# Minibinder design against ribonuclease VapC

The target was the bacterial ribonuclease VapC.

Target sequence: MGRSRGDPQGGLALILVDTGAFYALIDRNDINHRTAREFYKSVAGKKMLCISLPVLTEAWLLIEARLGAHFANRLLKAVCDGAFEILPLGTEELQMALAIDGEYADAGFGFVDSTCFALCERYRISQVFTYDKKHFSIYRPRFVAALQLLP

Starting binder sequence: MMTEEEKEKAEKEVKEIKEYLKILQKEVVKAGKKLEENPGSEKARKEFEELAEVFNRAASRAGKYMIRELGVSVDEFFEMLDEVYDEAEQ

Predicted starting complex, target first:
């Protein structure tokens, strides 16, 4: 069995979080709120929840538009307090996102979803916290057979 | 700084806002129960989402007004909202 008892880097599995999952956590009247909250509680401290700045930006704007700036700032504060890890998104990842969006033009992923797929490829993240099963089921990662869509 | 008269008026308005939000949230809860009873119903889902949107817009406007104009703290606003959510479930 070798030396697989906790990777030296902490050993936490990574889960990418999309905009819809963030929104569901904040809006108590979102249809997915209860399942999102239960899932978050089940993984807190056991898994590393990761986001990109495009997702954070989109979520903040959506929450601000529907619930107001004070709600949106509660999300931002939680990110600043370390509840979520921000993944870097540089030129290489943006080039990959552009290529993914082009390859799947019929799906209409758009910028934010395409950056999510690029980050999954870049960091070999196979688990995604999302309620958008349509888009996230269509994408075919190059490093595993399919993304695991959670909860 | 608010005068004592302005403070009393603000407290009255906060109570009125809370009751209005509770009325709206009760409709959201009722629609949510219908959706739980008919989870495949597109009609029930749309009704729930529309009422949730109505409440969320009202809560957003209330928050802006209470904090900016009535001197209510952000924490006090969210405490009132928690009461609205909890009381509407009863």
């Amino acid at each position: 069995m070798g030396r697989s008892r906790g990777d030296p880097q902490g050993g936490l599995a990574l889960i990418l979080v999309d905009t819809g999952a963030f929104y569901a956590l904040i809006d108590r009247n979102d249809i997915n709120h209860r399942t999102a909250r239960e899932f978050y509680k089940s993984v807190a401290g056991k898994k590393m929840l990761c986001i990109s700045l495009p997702v954070l930006t989109e979520a903040w704007l959506l929450i601000e538009a529907r619930l107001g700036a004070h709600f949106a700032n509660r999300l931002l504060k939680a990110v600043c307090d370390g509840a979520f890890e921000i993944l870097p998104l540089g030129t290489e990842e943006l080039q990959m996102a552009l290529a993914i969006d082009g390859e799947y033009a019929d799906a209409g992923f758009g910028f934010v979803d395409s950056t999510c797929f690029a980050l999954c490829e870049r960091y070999r993240i196979s688990q995604v916290f999302t309620y958008d099963k349509k888009h996230f089921s269509i994408y075919r990662p190059r490093f595993v057979a399919a993304l695991q869509l959670l909860p | 700084m608010m005068t004592e008269e302005e403070k009393e008026k603000a407290e009255k308005e906060v109570k009125e806002i809370k009751e209005y939000l509770k009325i709206l949230q009760k409709e959201v809860v009722k629609a949510g129960k219908k959706l739980e009873e008919n989870p495949g119903s597109e009609k029930a889902r749309k009704e729930f989402e529309e009422l949730a949107e109505v409440f969320n817009r009202a809560a957003s406007r209330a928050g802006k007004y209470m904090i900016r104009e009535l001197g209510v703290s952000v924490d006090e606003f969210f405490e009132m909202l928690d009461e609205v959510y909890d009381e509407a479930e009863q």

All structures here were predicted, and every statement about binding rests on computed assessments of those structures rather than on measurement.

Trial 1. The replacement D86E, in the binder's third helix, was expected to leave affinity about the same. D86 had formed a salt bridge with R28, in a loop of the target. Glutamate kept the negative charge on a longer side chain, but made no lasting contact with the target. Losing the bridge at no apparent cost suggested that it contributed little. The starting design remained the best design so far.

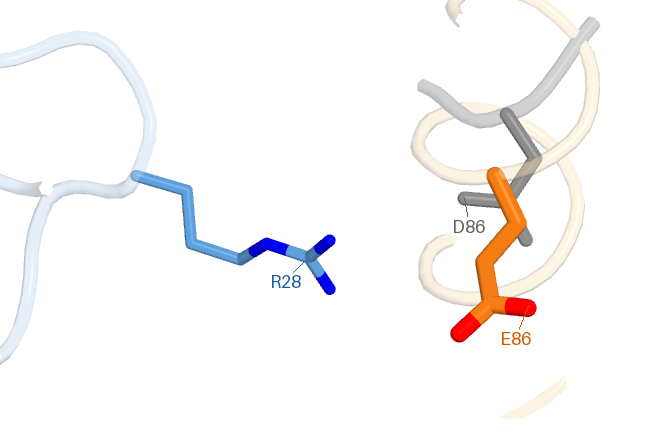
D86E beside target R28, with the old side chain in gray, the new one in orange and target residues in blue. Throughout, dashed lines are the polar contacts of just the one model drawn; the text counts only contacts that most of the models share.

Trial 2. A52T, in the second helix, was expected to reduce affinity. A52 had only grazed target N29, and threonine made similarly faint contact with D27 and N29. Elsewhere, binder L35 and R45 lost their hold on target I31, and binder F48 came away from N29. The larger, branched side chain may have crowded this target loop and disturbed its fit against the neighboring binder residues. Alanine was retained.

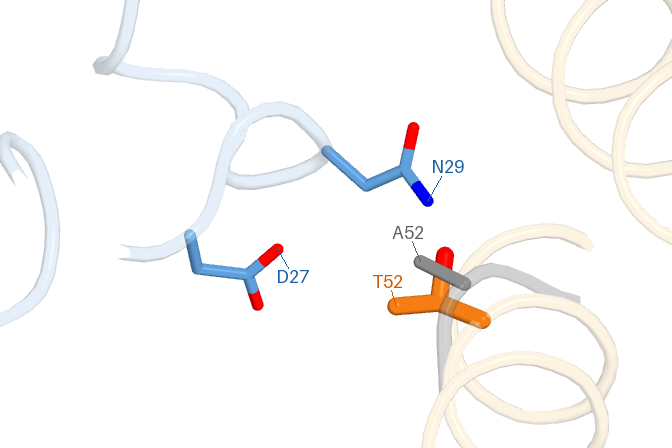
A52T with target D27 and N29.

Trial 3. With S60A, also in the second helix, the design was expected to be a stronger binder. S60 had rested against target L67 and formed a hydrogen bond to its backbone. Alanine gave up that bond but kept the contact with L67, while binder F77 loosened from target F71. A small nonpolar group probably suited the leucine better than a hydroxyl, which is costly to take out of water even when it finds a partner. This became the best design so far, and A60 was carried forward.

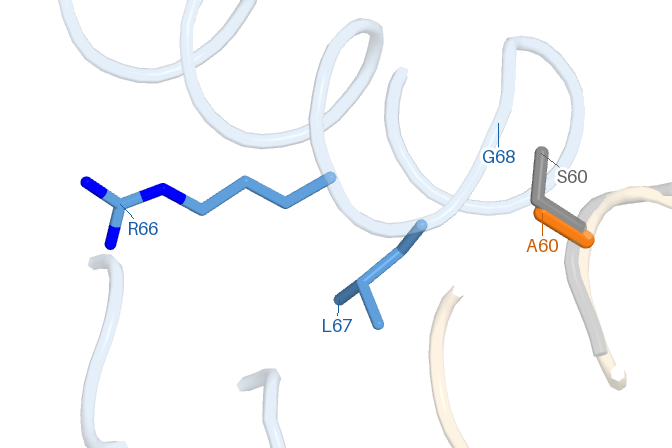
S60A with target R66, L67 and G68.

Trial 4. Expected affinity was essentially unchanged by E49K, a charge reversal in the second helix. E49 had no persistent contact with the target, whereas lysine lay against target I31. The hydrocarbon stretch of a lysine can cover a nonpolar side chain, but such a flexible contact may be worth little. The replacement was not kept.

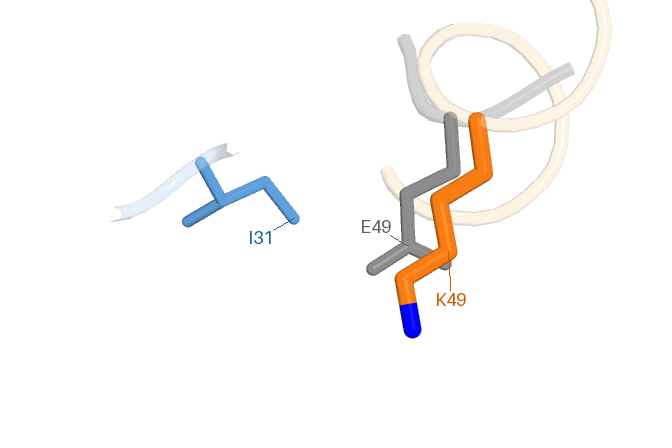
E49K with target I31.

Trial 5. F78W, in the third helix, gave a design expected to be a weaker binder than the best design so far. F78 had nestled among H70, F71 and R74 on a target helix. Tryptophan still reached H70 and R74 but lost F71, and a new salt bridge between binder D82 and target R74 did not make up the difference. The larger ring system probably could not settle against F71 as phenylalanine had. F78 stayed.

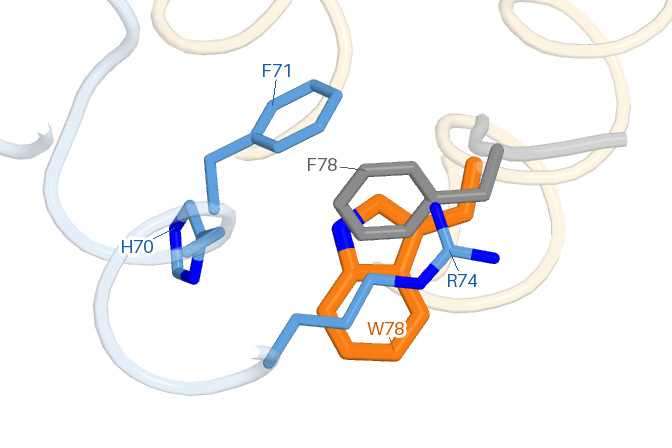
F78W with target H70, F71 and R74.

Trial 6. At the same position, F78H was expected to reduce affinity sharply. Histidine touched target H70, F71 and R74, just as phenylalanine had, and added hydrogen bonds to the backbone of H70 and to R74. On contacts alone it looked richer, but a smaller, polar ring was probably a poor substitute in a spot partly shielded from water. Together with the tryptophan result, this suggested that the site needed both the size and the nonpolar character of phenylalanine, which was again retained.

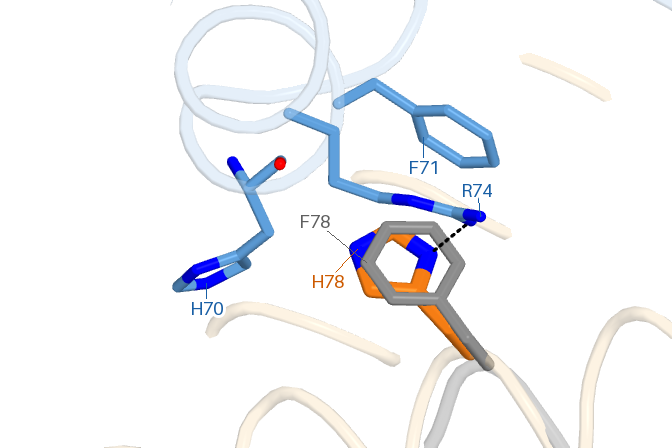
F78H with target H70, F71 and R74.

Trial 7. The neighboring replacement F77Q was expected to make little difference to affinity. In the best design so far, binder F77 only brushed target F71, and glutamine made no stable contact at all. Unlike F78, this aromatic residue appeared to lie at the margin of the interface, where a polar side chain could be tolerated. The design was left as it was.

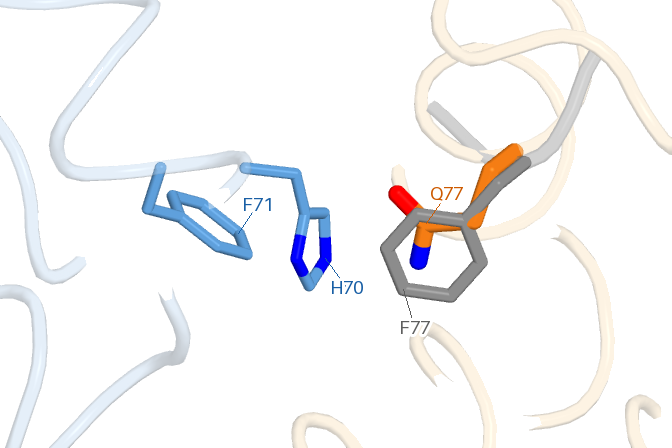
F77Q with target H70 and F71.

Trial 8. A design carrying D86Y was expected to bind about as well as the best design so far. The uncharged tyrosine lost the salt bridge with target R28 and found no lasting contact in its place. Since glutamate had behaved the same way, this bridge seemed dispensable, perhaps because an ion pair exposed to water yields little net energy. D86 remained in place.

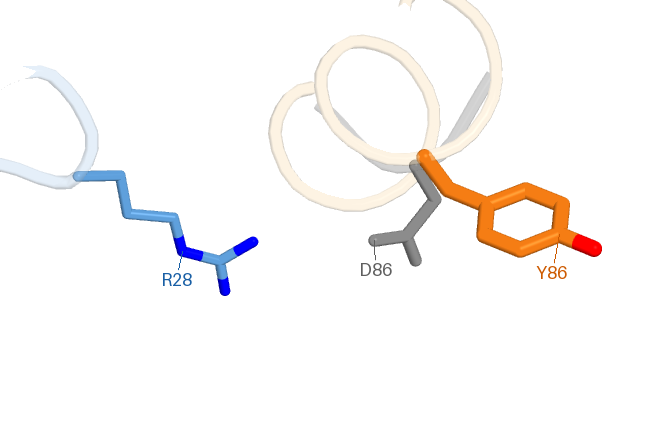
D86Y with target R28.

Trial 9. K64D, in the second helix, was expected to enhance affinity. K64 had made no consistent contact with the target, and aspartate came only into light contact with target H70. Binder R45 also lost its contact with target I31, so the contacts did not explain the gain. One possibility was electrostatic: the target presents R66 and R74 in this region, and exchanging a positive charge for a negative one could help without a direct salt bridge. The design with both A60 and D64 became the best design so far.

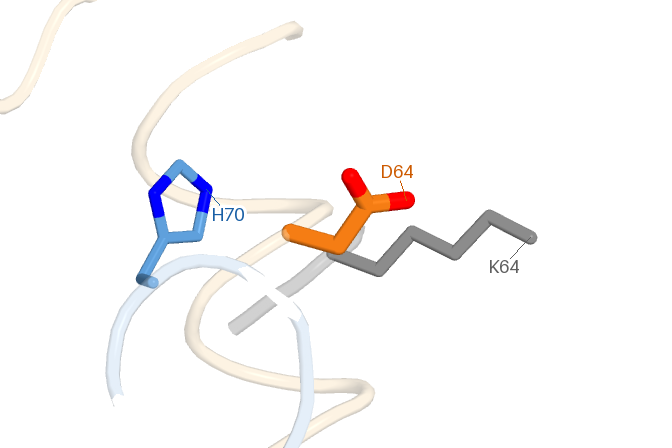
K64D with target H70.

Trial 10. No real change in affinity was expected from E53D, in the second helix. Neither glutamate nor aspartate held a contact with the target. Shortening the side chain while preserving its charge apparently mattered little at a position that did not engage the target. E53 was kept.

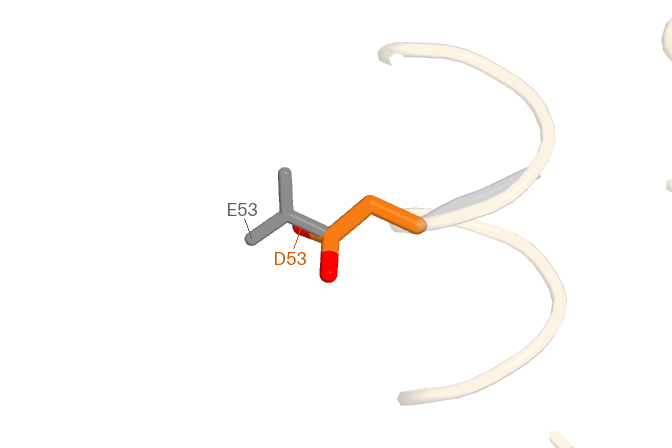
E53D, with no target residue near enough to be drawn.

Trial 11. The third-helix replacement V74E was expected to yield a weaker binder. By this stage, binder V74 made only glancing contact with target H70. Glutamate formed a hydrogen bond to that histidine, and binder R45 regained its contact with target I31. These additions did not account for the decline, though bringing a charged group to the edge of the aromatic patch may have cost more in lost hydration than the bond returned. Valine was retained.

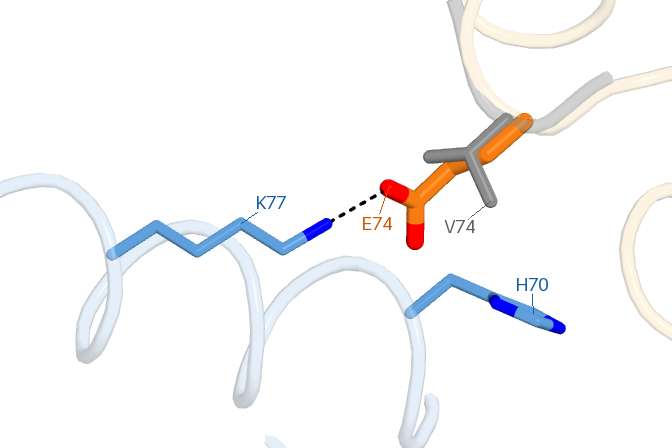
V74E with target H70 and K77.

Trial 12. Affinity was expected to fall with N56R, in the second helix. N56 had formed a hydrogen bond with target D27 while lying against target L67. Arginine made a salt bridge with D27 and kept the L67 contact, but it also pressed against target R66, bringing two positive charges together. Binder E53 gained a salt bridge with R66, and binder F77 returned to target F71. Repulsion and the extra bulk probably outweighed these gains, and the replacement was dropped.

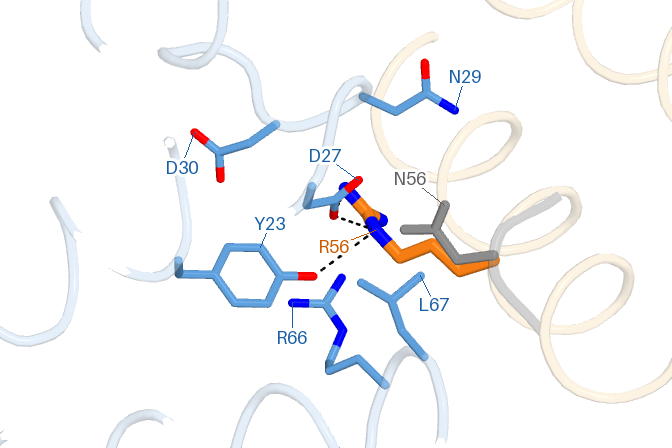
N56R with nearby target residues, including D27, R66 and L67.

Trial 13. Y85I, in the third helix, was expected to produce a much weaker binder. Both tyrosine and isoleucine lay against target R28, so the large loss was not evident from the contacts. A flat aromatic ring can offer arginine a broad surface and a cation–π attraction, which a short, branched aliphatic side chain cannot. That difference may have been responsible, and Y85 stayed.

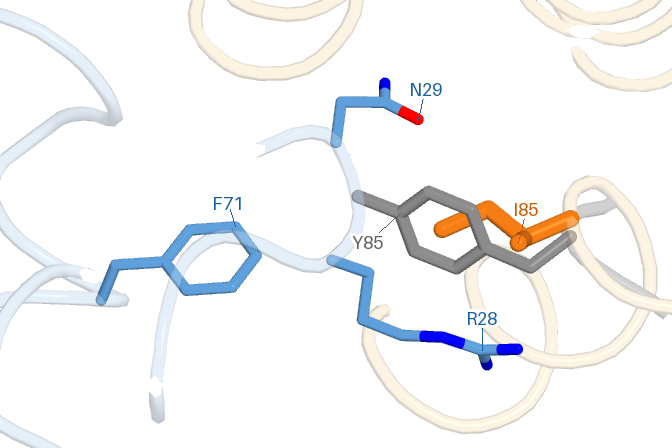
Y85I with target R28, N29 and F71.

Trial 14. A large drop in affinity was expected for N56F. Asparagine had linked target D27 and L67, but with phenylalanine the binder could not be placed reliably on the target, so no new contacts could be read. The ring could not donate a hydrogen bond to D27 and may have been too bulky for the space. Since arginine had also fared poorly, the position appeared to favor a compact polar residue. N56 was kept.

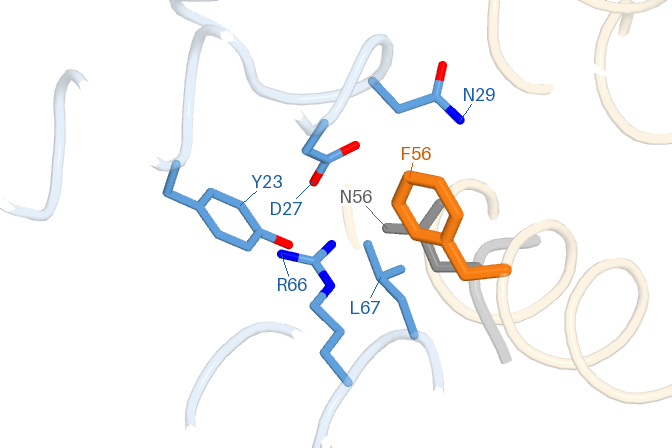
N56F with nearby target residues, including D27, R66 and L67.

Trial 15. With I67P, in the second helix, the design was expected to be a far weaker binder. Binder I67 had leaned against target H70, whereas the proline variant gave no trustworthy bound arrangement. Proline lacks the backbone hydrogen that a helix uses for hydrogen bonding, so it may have distorted the helix as well as removing the isoleucine's surface. These two effects could not be separated, and the replacement was not adopted.

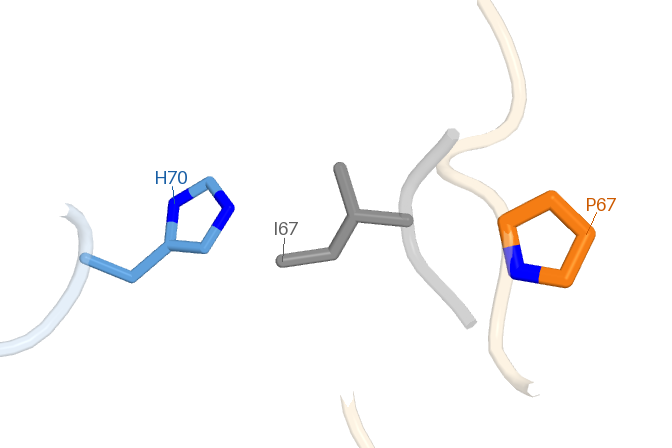
I67P near target H70, with the variant laid onto the earlier design's pose.

The best design overall carried S60A and K64D. It was expected to be a much stronger binder than the starting design, and its interface was predicted with confidence.

Final binder sequence: MMTEEEKEKAEKEVKEIKEYLKILQKEVVKAGKKLEENPGSEKARKEFEELAEVFNRAAARAGDYMIRELGVSVDEFFEMLDEVYDEAEQ

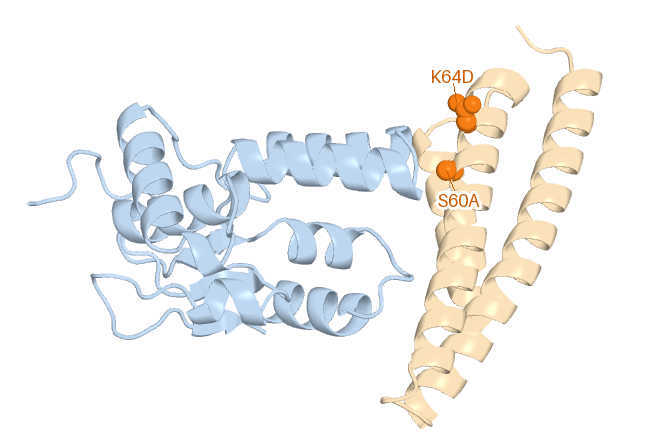
The whole final complex, with the target in pale blue, the binder in pale orange and the side chains that differ from the start as orange spheres.

Against the target's helical surface, the predictions favored closely fitting nonpolar side chains: phenylalanine at binder position 78 against H70, F71 and R74, and alanine at 60 against L67. Binder I67 and L81 also covered H70 and F71, respectively. Nearby, aspartate was preferred to lysine at binder position 64, and valine to glutamate at 74.

Along the target loop from D27 to I31, the predictions favored a compact hydrogen-bond donor, asparagine, at binder position 56, a small residue at 52, and the aromatic tyrosine at 85 against R28. Binder Q25, V28, L35 and F48 completed the contacts with target N29 and I31, although they were never varied. Binder positions 49, 53, 77 and 86 tolerated the replacements tried.

The predictions argued against extra bulk at binder positions 52, 56 and 78, a polar ring at 78, a positive charge pressed against target R66, loss of the tyrosine at 85, and proline in the second helix. New hydrogen bonds and salt bridges did not by themselves raise expected affinity, and a good fit of size and polarity appeared to matter more.